# Mutating a minibinder against a CHRD domain-containing protein

The target was a CHRD domain-containing protein from Aurantiacibacter atlanticus.

Target sequence: MVLAQPVMAQQSVFIGVPMFSEYVPGNGGQENAAGDFDSEFDSANSRICYYLELNGVRNPIGLAIHRGEEGENGPQVVSLTLPNSPDEETCVTVDGDLIAEMAGARDDFYIIVTTPGNSDGAIRGQLSH

Starting minibinder: MKKKKKYRLGKIKRVESPSGQKFIATEEYNKEKGTILLRLDFKNLKTGKLMEVDFERPLDTDFDEAVKEVIEILDRILER

This is the structural model for those sequences.
């Protein structure tokens, strides 16, 4: 018997994520900071391409996707490259099965922008948002 | 590739309604339509759920007046 799952993520999924300091658990965010992550999750080509806009985020040093539901902190699953400007599209290679999992279970994953003073994120948003 | 990046961030304002509901109001410019998307993000006080509501507005919209107007409407709806 062969269990065959259709590859549901053969099509790209566009995921837009508003991020706010208020969504970082335990008041861990950077006061008044916000941003938008606008992305295309391309499982078939093992690629996430995105734009990042930041507002009031001081000293950003990292951009990452974590496993975790709203209100919870969890492990990092993807390290993303911080774009050099809000007009720059940036692409990173990510395992296609992981892309499909994230696109199919968006409530279970969140994105953060980290700074030296905000290790759990200066701003945060769930992929489902 | 360009289809997803059709908005550009504008003004952001954090506002508390008369009933104590906290909103984050975001203005986004729609390059293709030449309009503004006014986005309200909040945590519903009754349900605890994170919510988002969007309003499309003309380019000449006064951000502060529009935010005040929509918050009054949303506050009444959410209070029920």
């Amino acid at each position: 018997m062969v269990l065959a799952q259709p590859v549901m993520a053969q099509q790209s999924v566009f995921i837009g994520v508003p991020m706010f300091s208020e969504y970082v658990p335990g008041n861990g965010g950077q006061e008044n900071a916000a941003g938008d992550f606008d992305s295309e999750f391309d499982s078939a080509n093992s690629r996430i391409c995105y734009y990042l806009e930041l507002n009031g985020v001081r000293n950003p040093i990292g951009l990452a996707i974590h496993r975790g539901e709203e209100g919870e902190n969890g492990p990092q699953v993807v390290s993303l490259t911080l774009p050099n400007s809000p007009d720059e599209e940036t692409c990173v290679t990510v395992d296609g099965d992981l892309i499909a999992e994230m696109a199919g279970a968006r409530d279970d994953f969140y994105i953060i922008v980290t700074t030296p003073g905000n290790s759990d994120g200066a701003i945060r948003g769930q992929l489902s948002h | 590739m360009k289809k997803k990046k059709k908005y550009r961030l504008g003004k952001i304002k954090r506002v508390e309604s008369p009933s104590g509901q906290k909103f984050i109001a975001t203005e986004e410019y729609n390059k293709e339509k030449g309009t503004i998307l006014l986005r309200l993000d909040f945590k519903n006080l009754k349900t605890g759920k994170l919510m988002e509501v969007d309003f499309e507005r003309p380019l000449d919209t006064d951000f502060d007046e529009a935010v005040k107007e929509v918050i009054e409407i949303l506050d009444r709806i959410l209070e029920r």

All structures and binding outcomes here are computed predictions, and none was checked by experiment.

1. With Y7W and L9A, the starting design became far less likely to bind, by the model. In the binder's first strand, Y7 had only grazed target E53, while L9 had packed against it and made a backbone hydrogen bond. Alanine may have left too little side chain to support that contact, but the variant had no reliable pose in which to check.

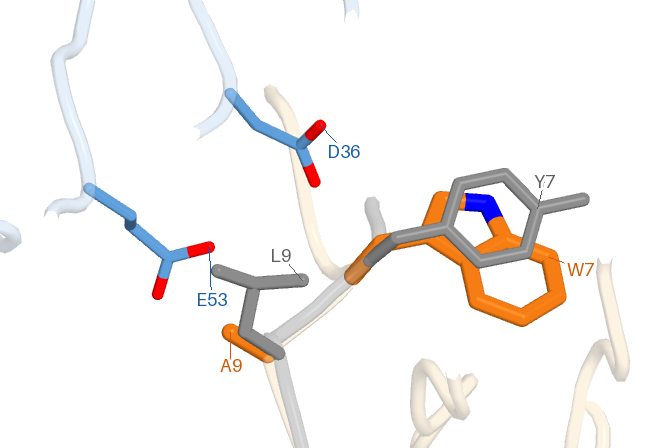
Y7W and L9A overlaid on the earlier pose near target D36 and E53, with old side chains gray, new ones orange and target residues blue. Only one of the repeated predictions is pictured each time, with dashes for its possible hydrogen bonds; a bond that most other predictions lack is treated as absent in the text.

2. K5H with L9N was expected to give a much weaker binder. K5, in the binder's N-terminal loop, had packed on target Y51 and formed a salt bridge with E53. The shorter, mostly neutral histidine only brushed D38, Y51 and E89. N9 lost the leucine's hold on E53, and the pose shifted.

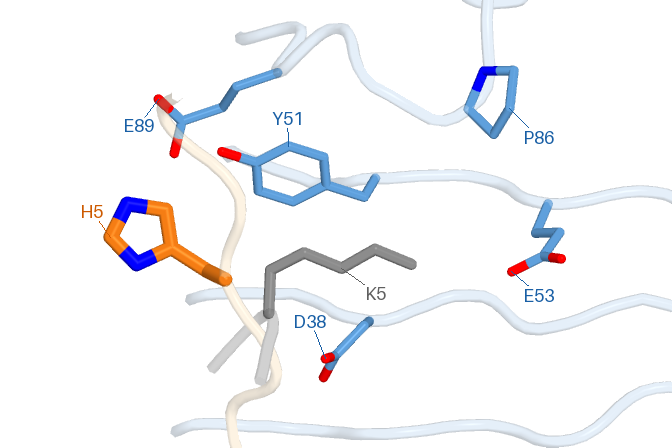
K5H near target D38, Y51, E53, P86 and E89.

3. The variant carrying M1L and I24L was far less likely to bind, by the model, and had no dependable pose. M1 had hardly reached target E89, whereas I24, in the second strand, had rested on target F20 and E22. Isoleucine's branching may suit that strand better, though either mutation could have been responsible.

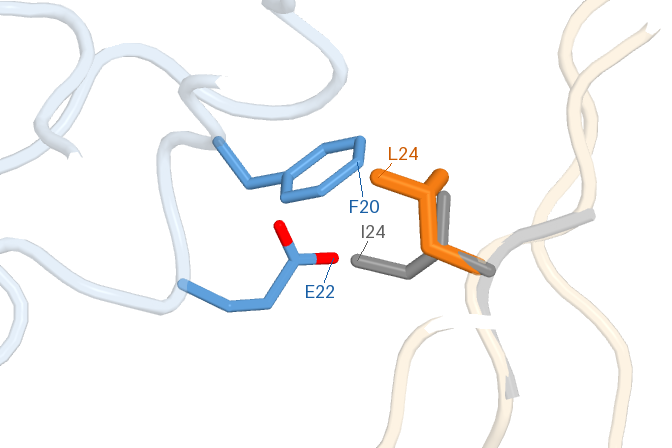
I24L overlaid on the earlier pose beside target F20 and E22.

4. Combining K4R, L9F and R14E made for a much weaker expected binder, with no convincing placement. K4 had had no steady contact, but R14, in the first strand, had formed a salt bridge with target E22 and hydrogen bonds to the backbone of N32 and A33. Glutamate would probably repel E22, and phenylalanine may have disturbed the contact with E53.

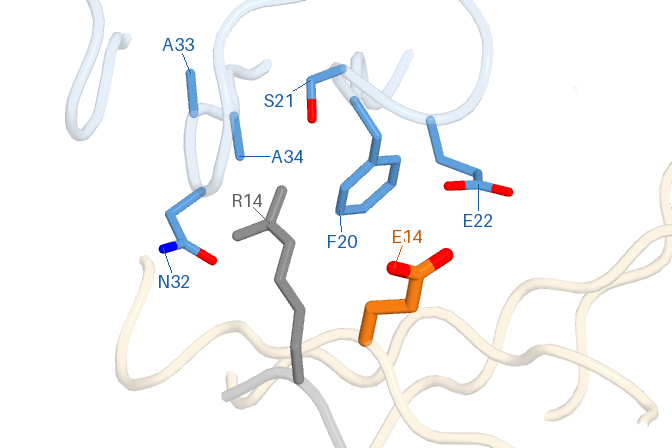
R14E with target F20, S21, E22, N32, A33 and A34.

5. R14Y and L50I sharply lowered the modelled likelihood of binding, leaving the pose uncertain. Tyrosine lacks the charge that R14 had offered target E22. In the fourth strand, L50 had packed on target Y23 and E70, a fit that isoleucine may also have altered.

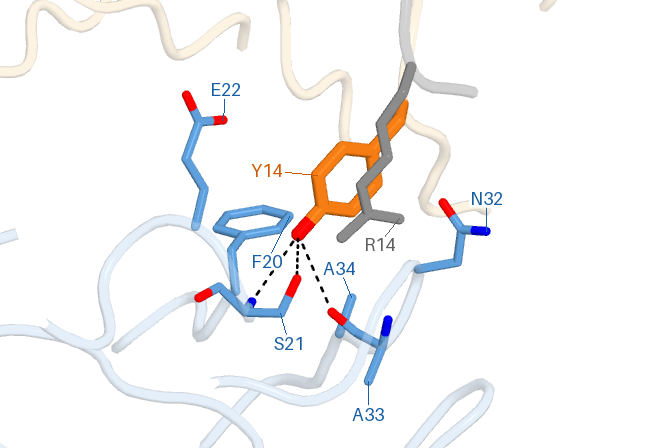
R14Y with target F20, S21, E22, N32, A33 and A34.

6. K2S, D41N and E52M together were expected to make a stronger binder, which became the best design so far. E52, in the fourth strand, had only skimmed target H129, but methionine packed on both H129 and P18, plausibly a better match for those rings. N41, in the third strand, kept the aspartate's packing on target F20 without its hydrogen bond to H129. S2 lightly touched target E89, and binder T26 gained contact with F20. The credit could not be divided.

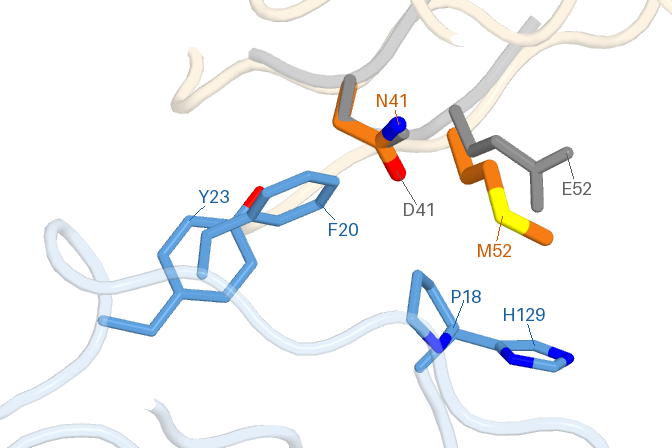
D41N and E52M near target P18, F20, Y23 and H129.

7. Adding E28F made the design more likely to bind, by the model, and it was carried forward. E28, in the second strand, had placed a negative charge next to target D36. Phenylalanine packed against D36 instead. Removing the repulsion and adding packing apparently outweighed the loss of binder K3's salt bridge with target E40 and T26's contact with F20.

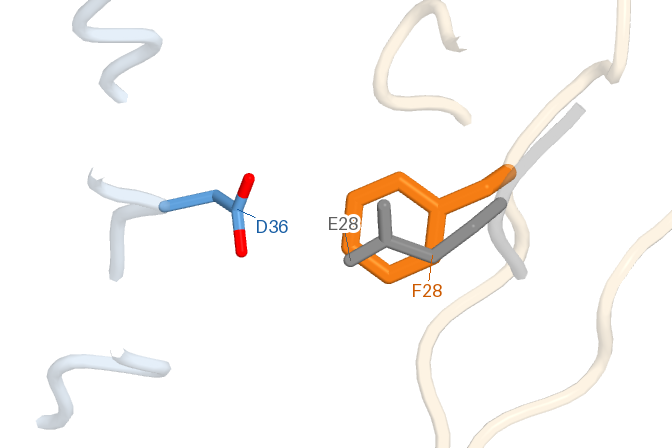
E28F beside target D36.

8. K4R with Y7F left expected binding about the same, and neither was kept. Where K4 had just brushed target Y51, arginine packed on Y51 and F14 and formed a salt bridge with E89. F7 grazed E53 as the tyrosine had. The contacts did not explain why the additions brought no gain.

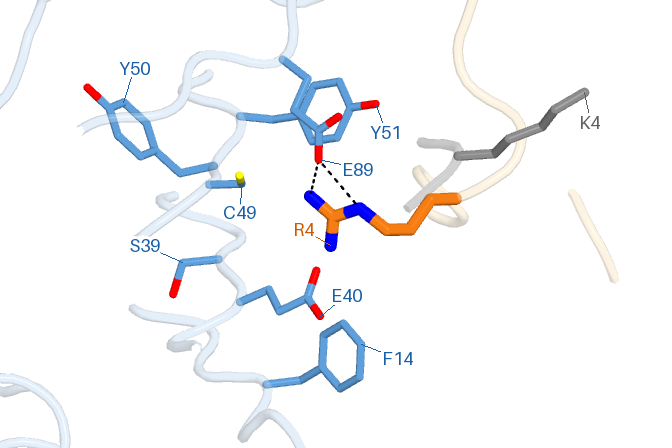
R4 from K4R among target F14, S39, E40, C49, Y50, Y51 and E89.

9. A stronger binder was expected from K3F and V70A, and this variant became the best design so far. K3, in the N-terminal loop, had packed on target F14 and paired with D38. Phenylalanine gave up that salt bridge but nestled against target F14, D38, S39, E40, C49, Y50 and Y51, with backbone hydrogen bonds to Y51 and E89. The ring's fit to this partly aromatic patch was the likelier cause, since helix position 70 had no steady target contact, but neither mutation was tried alone.

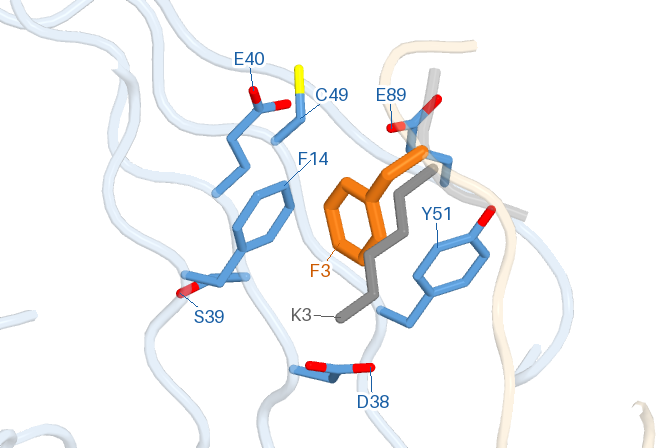
K3F among target F14, D38, S39, E40, C49, Y51 and E89.

10. K4E, G34K and L38I made binding far less likely, by the model. Position 4 lost its light touch on target Y51, and the third-strand positions 34 and 38 made no steady contact before or after. Binder L50 gained a backbone hydrogen bond to target H129, but K5 lost its hydrogen bond to the P86 backbone and its salt bridge with D87. The new acid next door may have unsettled it.

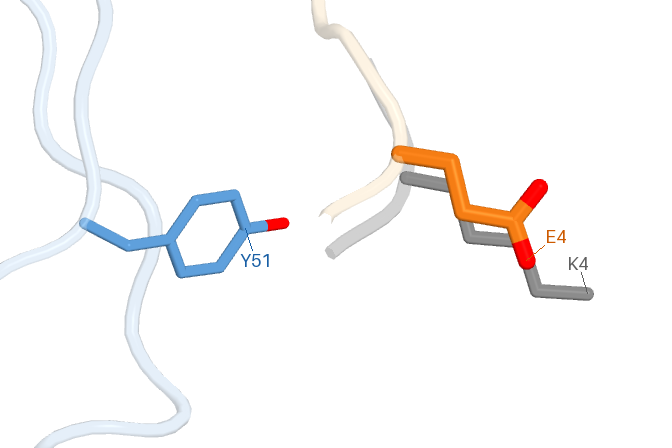
K4E near target Y51.

11. Pairing K4E with I12V gave a much weaker expected binder that could not be placed reliably. I12, in the first strand, had packed on target N55, and the smaller valine may have fallen short. Glutamate at position 4 was again a suspect.

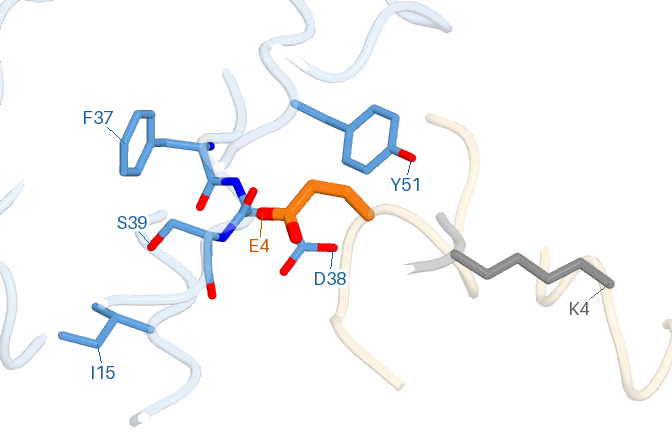
K4E overlaid on the earlier pose near target I15, F37, D38, S39 and Y51.

12. E79Q left the design about as likely to bind, by the model, and was not adopted. Neither side chain at this helix position made steady contact with the target, so the charge there seemed to matter little.

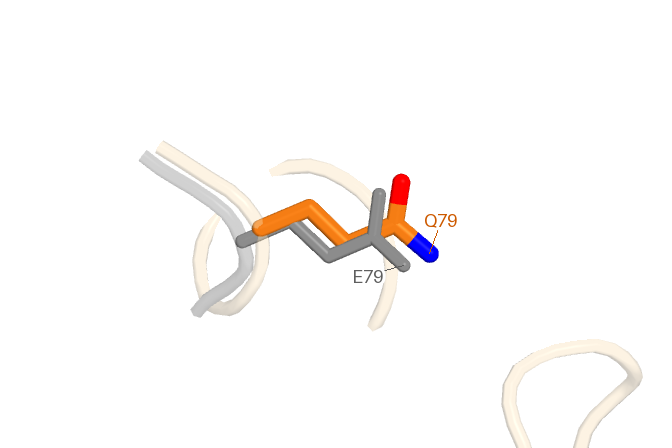
E79Q, with no target residue close enough to draw.

13. With R14Y and F28H, the expected binder was far weaker and had no trustworthy pose. Tyrosine again removed the positive charge facing target E22, while histidine put a smaller, more polar ring where F28 had packed on target D36. Either could have contributed.

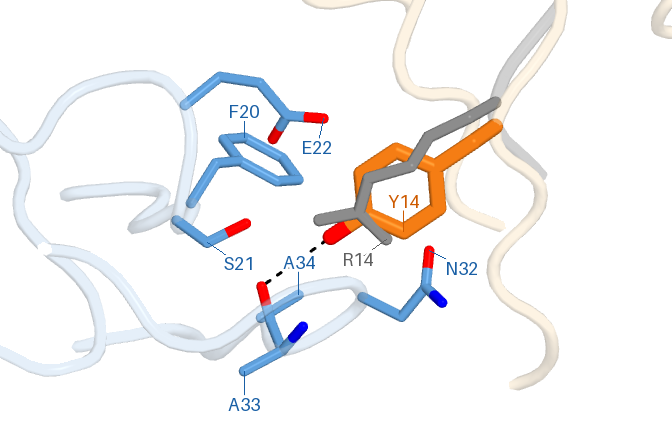
R14Y with target F20, S21, E22, N32, A33 and A34.

14. K4E alone made the design far less likely to bind, by the model, with no reliable pose. K4 had scarcely touched target Y51, so lost packing was a poor explanation. This loop lay along a surface bearing target D38, E40 and E89, which probably tolerated lysine or arginine but repelled glutamate. K4E may therefore have been enough to sink variants 10 and 11.

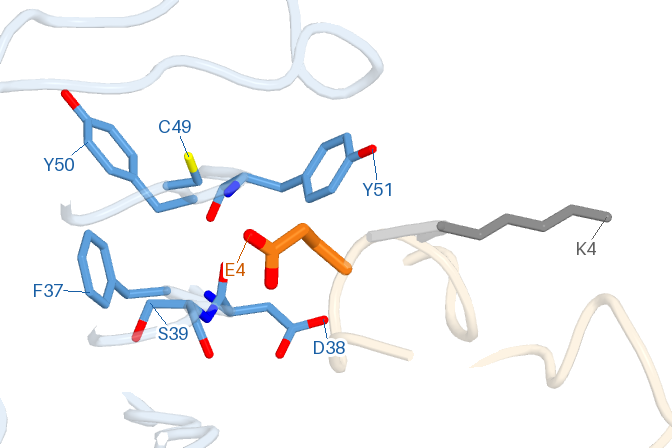
K4E overlaid on the earlier pose near target F37, D38, S39, C49, Y50 and Y51.

15. S2Q, R14H and M52R yielded a much weaker expected binder. In the best design so far, S2 hydrogen-bonded to target E40, packed on C49 and made a backbone hydrogen bond to E89; glutamine contacted only E89. H14 hydrogen-bonded to target E22 but lost the salt bridge and the links to N32 and A33. R52 traded packing on target P18 and H129 for a hydrogen bond to the H129 backbone. Binder L50 gained packing on H129, but K5 let go of P86 and D87, and I24 of E22.

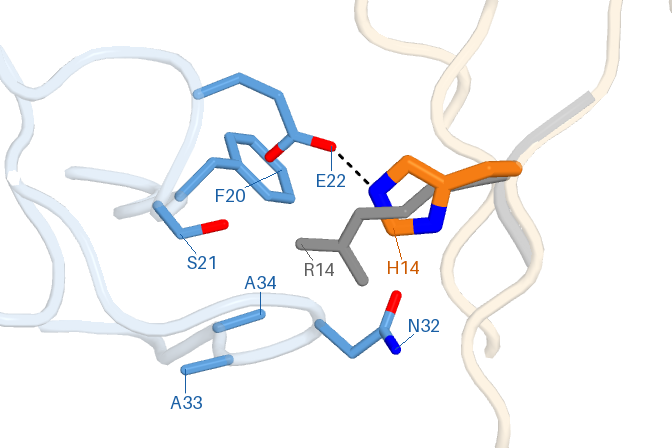
R14H with target F20, S21, E22, N32, A33 and A34.

16. Modelled binding became far less likely with S2L and I12S, and no firm pose emerged. Leucine could not supply serine's side-chain hydrogen bond to target E40, and serine at position 12 offered little bulk to pack on target N55. The two effects could not be separated.

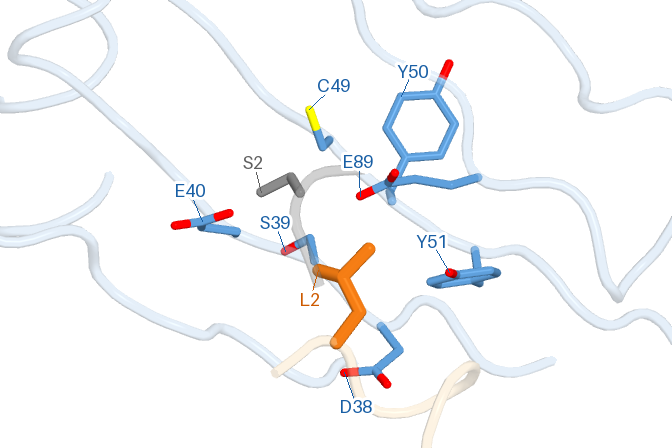
S2L overlaid on the earlier pose near target D38, S39, E40, C49, Y50, Y51 and E89.

The best design overall was variant 9, carrying K2S, K3F, E28F, D41N, E52M and V70A. It had a confidently predicted interface and was expected to be a much stronger binder than the start.

Final sequence: MSFKKKYRLGKIKRVESPSGQKFIATEFYNKEKGTILLRLNFKNLKTGKLMMVDFERPLDTDFDEAVKEAIEILDRILER

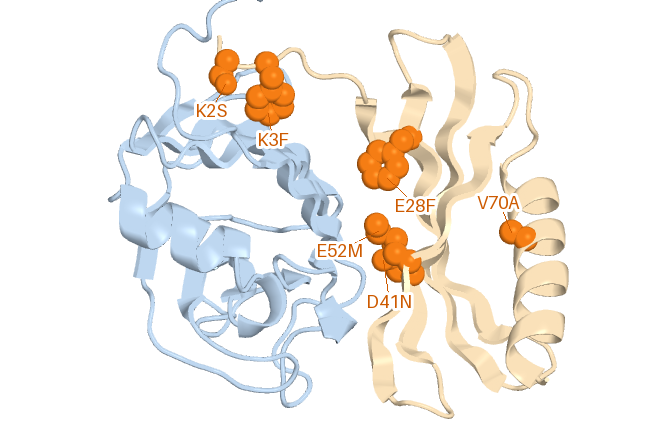
The final complex, with the target pale blue, the binder pale orange and side chains that differ from the start as orange spheres.

For this target, the predictions favor an N-terminal loop with a small polar residue at binder position 2 facing target E40, phenylalanine at 3 against F14 and Y51, and lysines at 4 and 5, the latter reaching E53 and D87. Arginine served about as well at 4.

Along the binder's strands, they favor arginine at 14 for target E22 and the N32–A33 backbone, with mostly nonpolar packing elsewhere: L9 on target E53, I12 on N55, I24 on F20 and E22, F28 on D36, L50 on Y23 and E70, and M52 on P18 and H129. Binder N41 also rested on target F20.

The clearest things to avoid are acidic side chains at binder positions 4 and 28, both near target acids. Every variant that replaced L9, I12 or R14 also fared far worse in the predictions, though always with other mutations present.